Client: How does a binder cover a surface where aromatic rings lie among aspartates that like to stay hydrated? My target is an oxidoreductase molybdopterin binding domain-containing protein from Betaproteobacteria.

Target sequence, possibly a single domain: MPGGSMTITLTAGAIALALDPDLLWDDEFAWAATEQSFTRGLTGKPIIQAALRQAGRPITLRNEDDSSAWMTRADMAQLQAWADTPDLRLTLTLRGTAYLVVFRHHDGGPFEARPLVHYADPVPADWVLATLRFMTVTE

Starting 80-residue minibinder: ANEEAVRVLKLLLKQLKKYKNAPYAKEIDKLEKKVEKLIKDFDGDEYSPPMSSKDRAKFQKLMTEAMARVKAYRAARRAQ

Here is the predicted structure of the unmutated complex.
């Protein structure tokens, strides 16, 4: 089902959550595996040391604008439950590739959401606009 | 809440008009008319009252139908 596999899913244990396929991978090209340091010697000549980072690639998924990628309060409740679980690994399937991830708690938090329409008595079906923050990990 | 709902309905209307030449043109035209009617119902002459449970359900149902069409179009484009 290659064309139909454009869905984004997040899985932990027996629970799978379908995320909106219109979520934008905001930092897709903002990371590289190479870690580099740079100094200059006494003559001004650059001294460069480099190594491969093993993991920790950020994956930030967000709505592109207010008319796209509407999630629900029910979705956020499930995400909250997962994020409240220490050391939980999740499988994020994104554009046909499975990534082993954790939420990023250090970098703005695991997610944020605002209601599409604010209600005094919100229900689980109410829509939200959300940003989700993950990073890749090794097994 | 009504003012936020009108803002969202106007954004949805813009999306539906963007896809007018896509598959489902007849269904999209019908949805546009429903969205325009609901915008008018919510955007009355004076301050709109808080959204009733009935109006909220109507808004949610229409938004679900319309967004399903927009998502179907976007999915069809990704498959090409």
């Amino acid at each position: 089902m290659p064309g139909g596999s454009m869905t984004i899913t997040l899985t932990a244990g027996a629970i799978a959550l379908a995320l909106d396929p219109d979520l934008l991978w905001d930092d897709e090209f903002a990371w590289a595996a190479t870690e580099q340091s740079f100094t200059r010697g006494l003559t001004g000549k650059p001294i460069i040391q480099a190594a491969l980072r093993q993991a920790g690639r950020p994956i930030t998924l967000r709505n592109e604008d207010d008319s796209s990628a509407w999630m629900t309060r029910a979705d956020m409740a499930q995400l909250q439950a997962w994020a409240d679980t220490p050391d939980l690994r999740l499988t994020l399937t994104l554009r046909g590739t499975a990534y082993l991830v954790v939420f990023r708690h250090h970098d703005g938090g695991p997610f944020e959401a605002r209601p599409l329409v604010h209600y005094a008595d919100p229900v689980p079906a109410d829509w939200v606009l959300a940003t989700l923050r993950f990073m890749t990990v090794t097994e | 809440a009504n003012e936020e709902a009108v803002r969202v309905l106007k954004l949805l209307l813009k999306q539906l008009k963007k896809y007018k030449n896509a598959p489902y043109a007849k269904e999209i035209d019908k949805l546009e008319k429903k969205v325009e009617k609901l915008i008018k119902d919510f955007d009355g002459d004076e301050y709109s009252p808080p959204m009733s449970s009935k109006d909220r359900a109507k808004f949610q149902k229409l938004m679900t139908e319309a967004m399903a069409r927009v998502k179907a179009y976007r999915a069809a484009r990704r498959a090409q």

Consultant: It has to balance nonpolar packing with polar pairing, here using helices 1 and 3. All structures and binding effects we discuss are computed, with no experimental measurements behind them.

Client: What does the first step, A1L, Q15S, R56Y and R74L, do?

Consultant: Predicted affinity falls, and no reliable pose emerges. Helix 3 gives up Arg56, which pairs with target Asp121 and Asp126, and Arg74, which pairs with target Asp22, but no single substitution can be blamed.

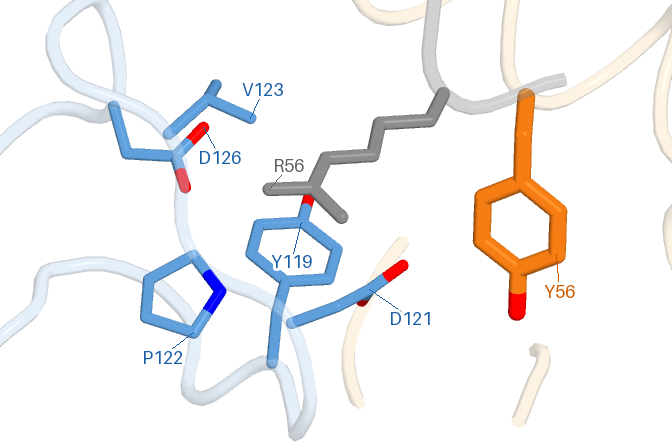
R56Y near target Tyr119, Asp121 and Asp126, with the old side chain gray, the new orange and the target blue. Here and below, any dashes link polar atoms that lie close in one sampled model; some don't hold up in repeat predictions, and the text doesn't count them.

Client: And R7W, L11I and K71G?

Consultant: That is predicted to be damaging, with the placement uncertain. Tryptophan and glycine cannot replace the salt bridges from Arg7 to target Asp66 and from Lys71 to target Asp20, which may contribute.

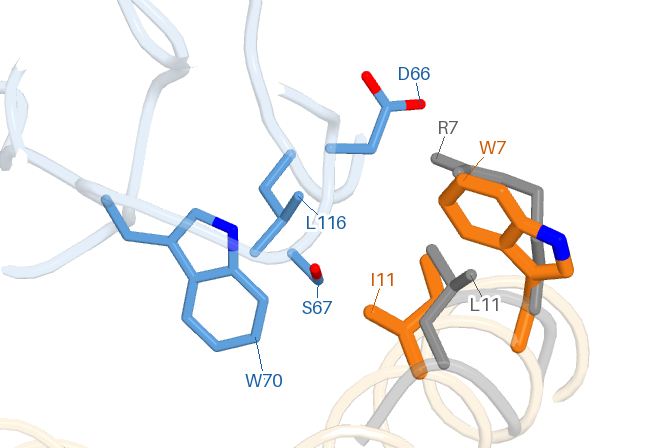
L11I and R7W near target Asp66, Ser67 and Trp70.

Client: What about Q60M, K71Q, R74E and R78Q, all on helix 3?

Consultant: The predicted effect is negative, without a dependable structure. Methionine cannot keep Gln60's hydrogen bond to target Asp126. The positive charges facing target Asp20 and Asp22 also go, and the new glutamate is probably repelled.

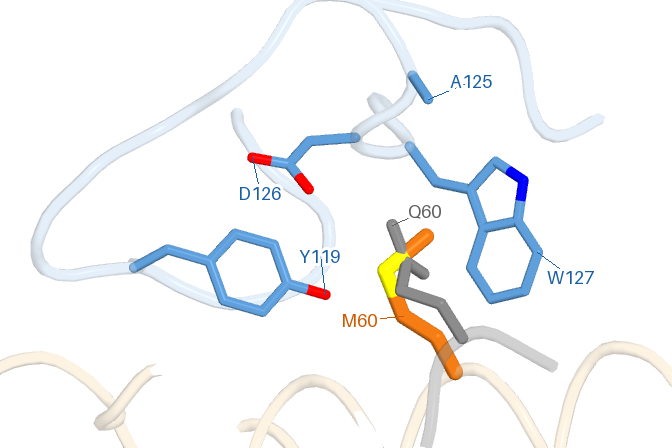
Q60M near target Tyr119, Asp126 and Trp127.

Client: How do E4R, R56M and F59Y fare?

Consultant: They are expected to reduce affinity, and the new geometry is unclear. Originally, Glu4 on helix 1 hydrogen-bonds to the backbone of target His118, and Phe59 rests on target Val117. Reversing the former's charge or enlarging the latter might disturb that fit.

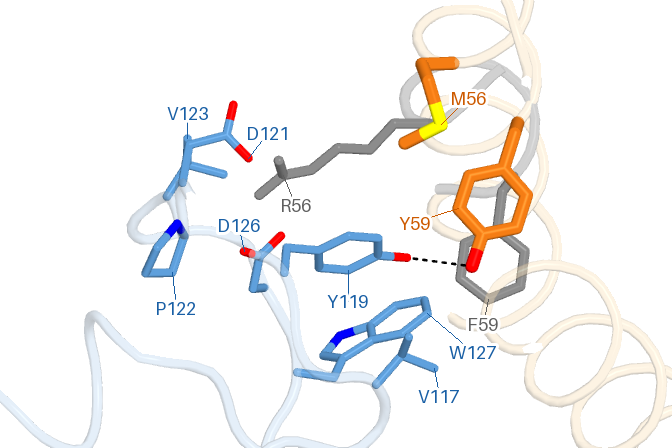
R56M and F59Y near target Val117, Tyr119 and Asp126.

Client: And R7Y, M51R, R56K and F59L?

Consultant: They are predicted to be tolerated, with no real gain, so the start remains the working design. Tyr7 hydrogen-bonds to target Asp66 in place of a salt bridge, Lys56 retains arginine's ion pairs, and Leu59 shifts from target Val117 to Tyr119. Arg51, in a binder loop, finds no lasting partner. The exchanges seem to balance.

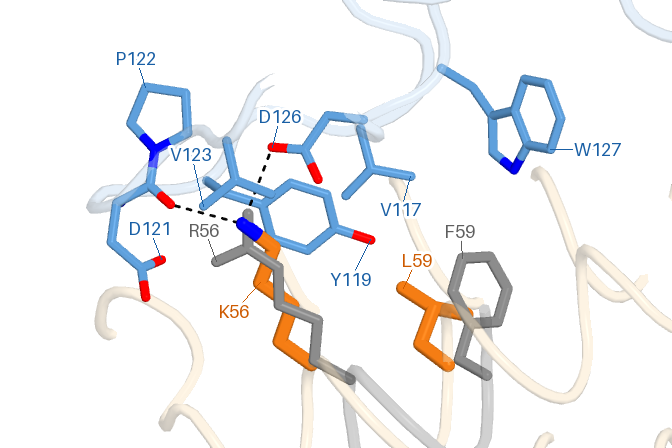
R56K and F59L near target Val117, Tyr119, Asp121 and Asp126.

Client: What about V8A, K14I, D43E and R56Q?

Consultant: Predicted affinity rises sharply, and this becomes the working design. On helix 1, Ala8 keeps touching target Leu116 but leaves Trp70, while Ile14 gains contact with target Ser67. Binder Leu11 now reaches target Ser67 and Trp70, perhaps because alanine lets the helix settle closer. Glu43 on helix 2 stays outside the interface.

Gln56 still lies against target Tyr119 but forms no salt bridges. Elsewhere, Glu4 adds a hydrogen bond to target His118, while Gln15 loses one to target Ser67 and Lys71 parts from target Asp20. This step alone cannot apportion the credit.

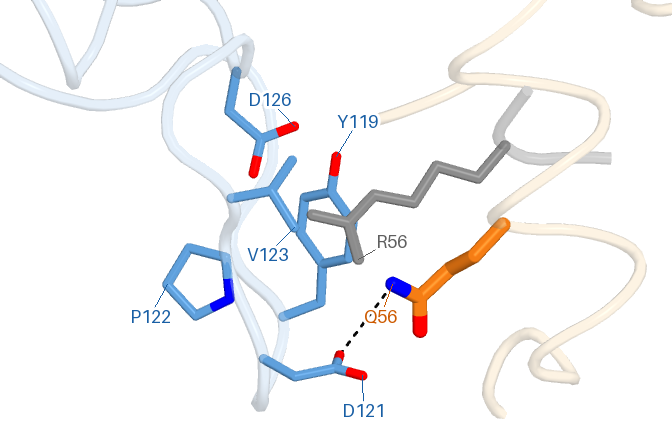
R56Q near target Tyr119, Asp121 and Asp126.

Client: What does L12F do alone?

Consultant: It is predicted to destabilize the complex severely. Leu12 on helix 1 sits against target Trp70. Phenylalanine yields no trustworthy pose, suggesting that a larger, rigid ring does not fit there.

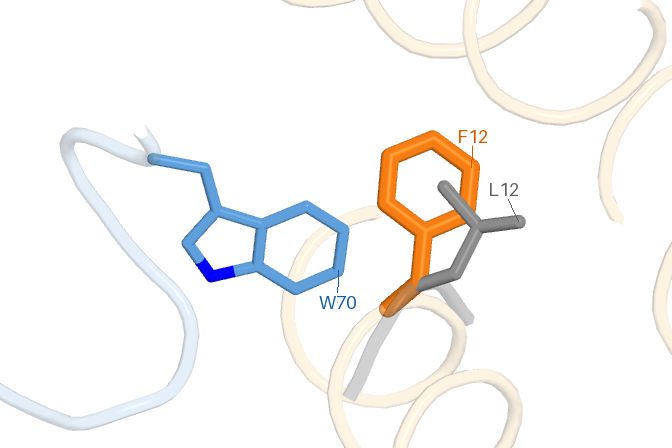
L12F beside target Trp70.

Client: And A8E, Q60K, K71Y and R74Q?

Consultant: The predicted effect is strongly negative, with no clear binding mode. Glu8 would bring charge against nonpolar target Leu116, and Gln74 cannot keep arginine's salt bridges to target Asp20 and Asp22. The other substitutions alter residues touching target Tyr119, Asp126 and Trp127, so several causes are plausible.

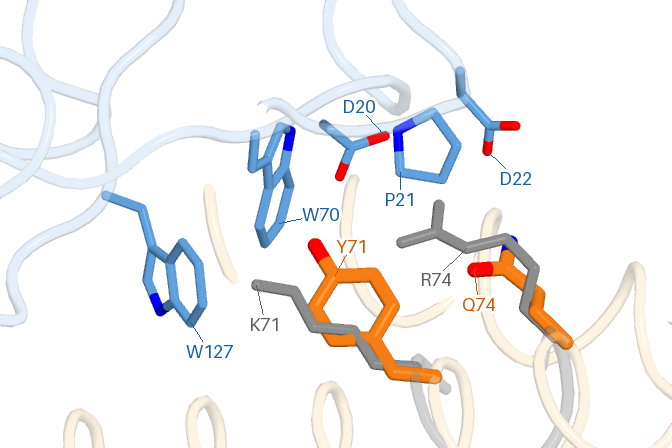
R74Q and K71Y, overlaid on the earlier design's pose, near target Asp20, Asp22 and Trp127.

Client: How about R78K?

Consultant: Predicted affinity falls. Near the end of helix 3, Arg78 pairs with target Asp22, whereas lysine leans on target Met6. Binder Arg74 also stops nestling against that aspartate. Charge alone apparently cannot replace arginine's reach here.

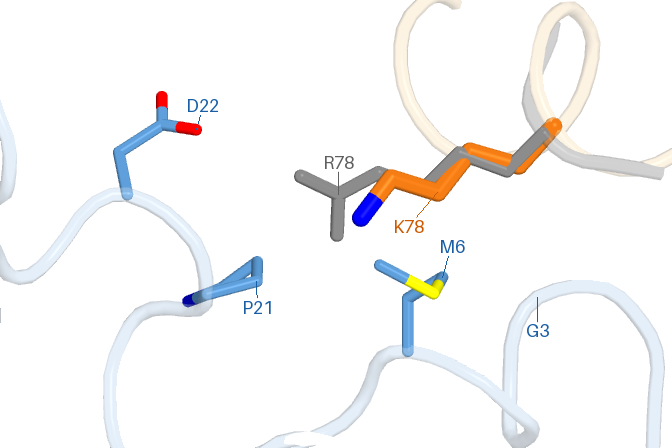
R78K near target Met6, Pro21 and Asp22.

Client: And K18R?

Consultant: It is predicted to be advantageous and joins the working design. Lys18 on helix 1 only grazes target Ser67. Arginine hydrogen-bonds to that serine's side chain and backbone and forms a salt bridge with target Asp65, probably because its broad guanidinium group can serve several acceptors.

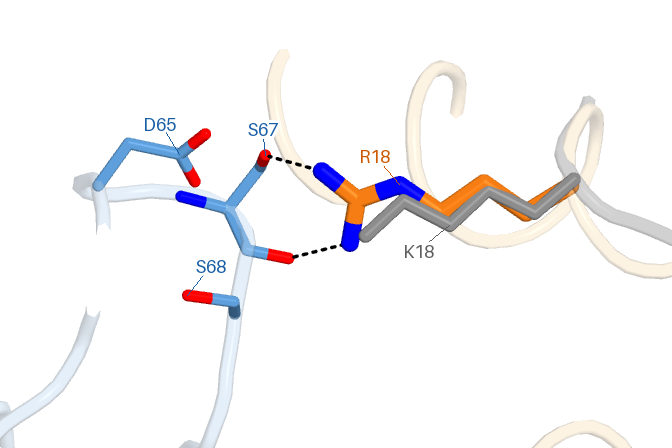
K18R near target Asp65, Ser67 and Ser68.

Client: What does T64A do?

Consultant: It is expected to reduce affinity. Neither residue at this helix 3 position touches the target consistently, so the contacts do not explain the result.

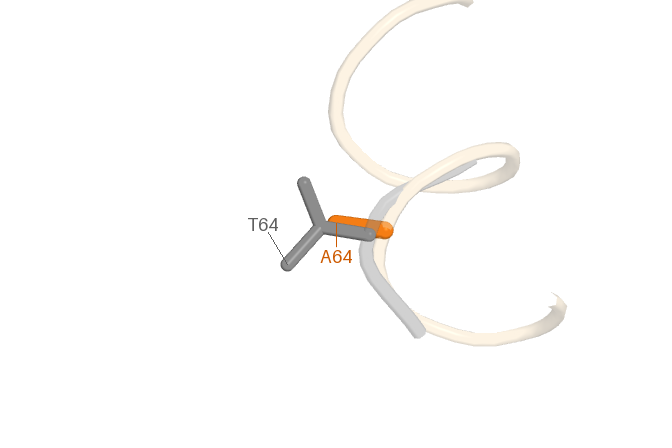
T64A, with no target residue close enough to draw.

Client: What about E4D, F59L and M63Q?

Consultant: They are predicted to be very damaging, leaving the pose unresolved. Aspartate may be too short for Glu4's hydrogen bonds to target His118, and Gln63 puts a polar amide where methionine covers target Trp70 and Trp127. F59L also appears in the earlier tolerated combination, which casts suspicion on the other two without settling it.

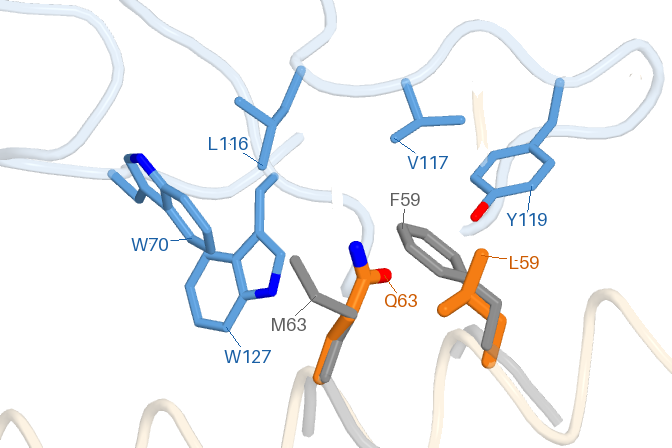
M63Q and F59L near target Trp70, Val117, Tyr119 and Trp127.

Client: And Q56R, restoring the original residue?

Consultant: Predicted affinity falls steeply, although arginine regains its salt bridges to target Asp121 and Asp126. Meanwhile, Glu4 loses a hydrogen bond to target His118, Arg18 loses one to the backbone of target Ser67, and Phe59 leaves target Tyr119. This isolates glutamine's advantage over arginine in this design. The longer side chain may shift the binder, and partly burying charges may cost more than pairing repays.

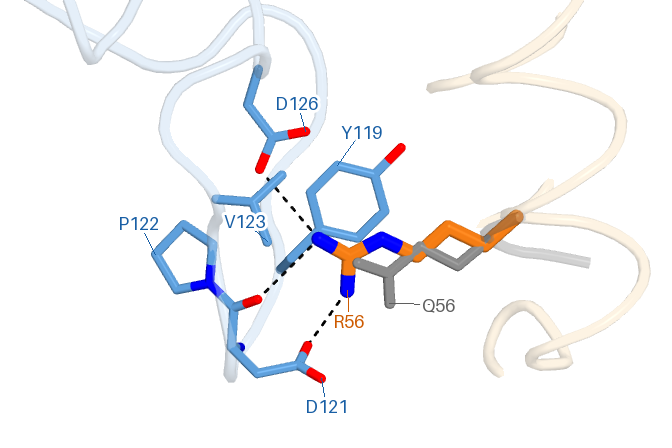
Q56R near target Tyr119, Asp121 and Asp126.

Client: How do N21S, E27D and R74K fare?

Consultant: They are predicted to stabilize the complex, and all enter the working design. Binder loop positions 21 and 27 have no lasting target contact before or after. Lys74 keeps the salt bridges to target Asp20 and Asp22 but sheds arginine's packing, and Ala8 leaves target Leu116. These contacts neither explain the gain nor identify its source.

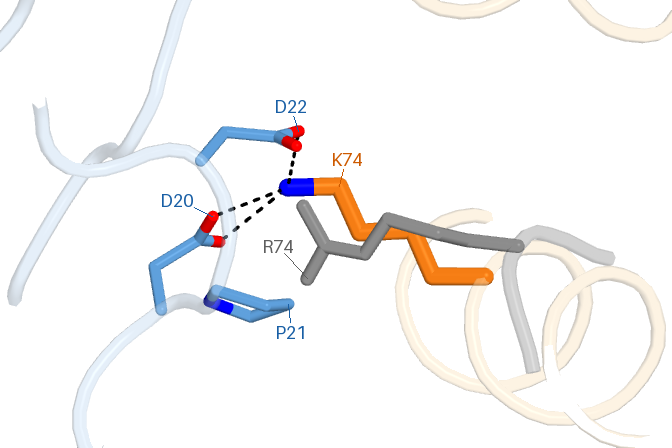
R74K near target Asp20, Pro21 and Asp22.

Client: And E4V, I14L, Q56T and M67F?

Consultant: They are expected to reduce affinity greatly, and no convincing arrangement appears. Valine's side chain cannot hydrogen-bond to target His118, threonine may miss Gln56's bond to the backbone of target Asp121, and Phe67 may crowd target Trp70 and Trp127 where flexible methionine fits.

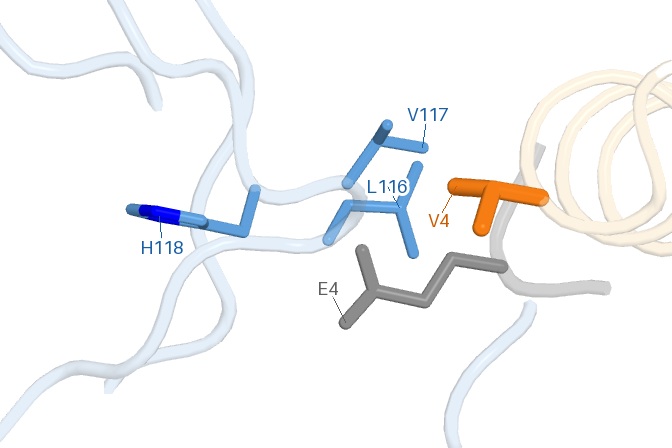
E4V near target Leu116, Val117 and His118.

Client: What about R18S?

Consultant: The predicted effect is negative. Serine loses arginine's hydrogen bonds to target Ser67, though Ala8 regains target Leu116. Alongside the lysine result, this suggests that position 18 needs both reach and several well-placed donors.

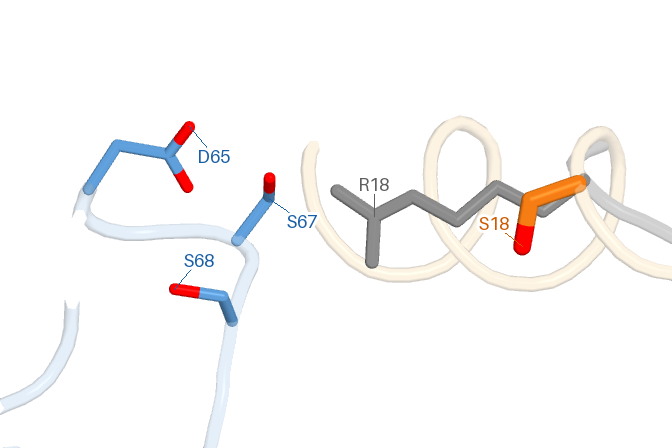
R18S near target Asp65, Ser67 and Ser68.

Client: And Q56R, T64A and R78A together?

Consultant: They are predicted to destabilize the complex greatly. Arg56 recovers its salt bridges, but Glu4 loosens its hold on target His118 and Met51 leaves target Tyr119. Ala78 loses arginine's packing against target Ser5 and Pro21. New contacts, including a hydrogen bond from Tyr19 to target Asp22, do not compensate. This agrees with the separate results for Q56R and T64A, while R78A's share is unknown.

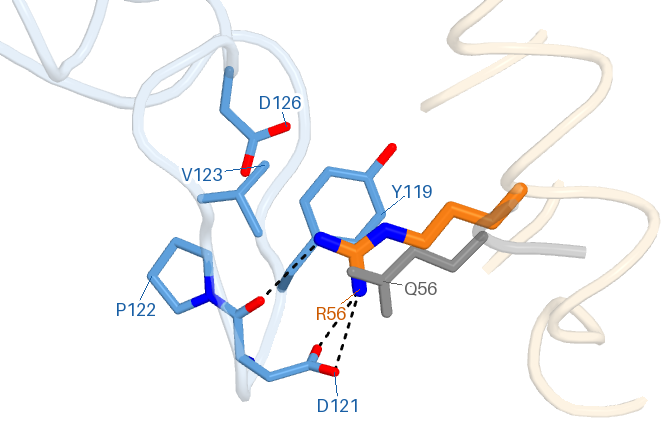
Q56R near target Tyr119, Asp121 and Asp126.

Client: Which design comes out best overall?

Consultant: The one carrying V8A, K14I, K18R, N21S, E27D, D43E, R56Q and R74K. Its predicted affinity is far above the start's, and its interface is modelled with confidence.

Final sequence: ANEEAVRALKLLLIQLKRYKSAPYAKDIDKLEKKVEKLIKDFEGDEYSPPMSSKDQAKFQKLMTEAMARVKAYKAARRAQ

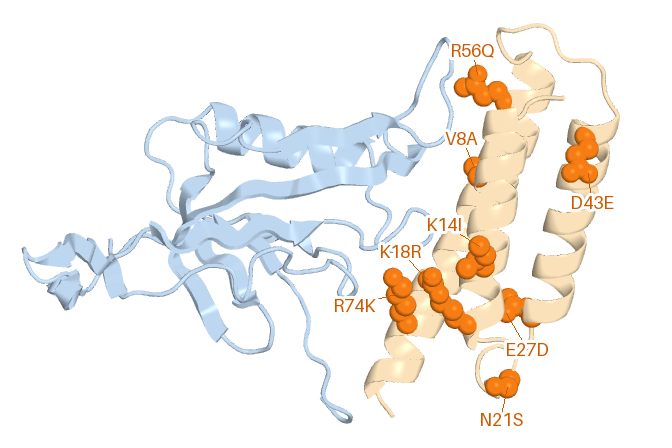
The whole final complex, with the target pale blue, the binder pale orange and side chains that differ from the start as orange spheres.

Client: So what does this target want from a binder?

Consultant: The predictions favor a snug nonpolar center. Binder Leu11, Leu12, Met63 and Met67 cover target Trp70, the methionines also reach target Trp127, and Phe59 meets target Val117 and Tyr119. Small Ala8 and nonpolar Ile14 are supported only as part of a group.

Around that center, they favor hydrogen bonds from Glu4 to target His118, Arg18 to target Ser67 and Gln60 to target Asp126, with neutral Gln56 beside target Tyr119. They also favor keeping Thr64, Arg78 and a positive residue at 74 facing target Asp20 and Asp22.

They argue against phenylalanine at 12, arginine at 56 and stripping the positive charge from the end of helix 3. An extra salt bridge is best judged by what happens to the rest of the modelled interface.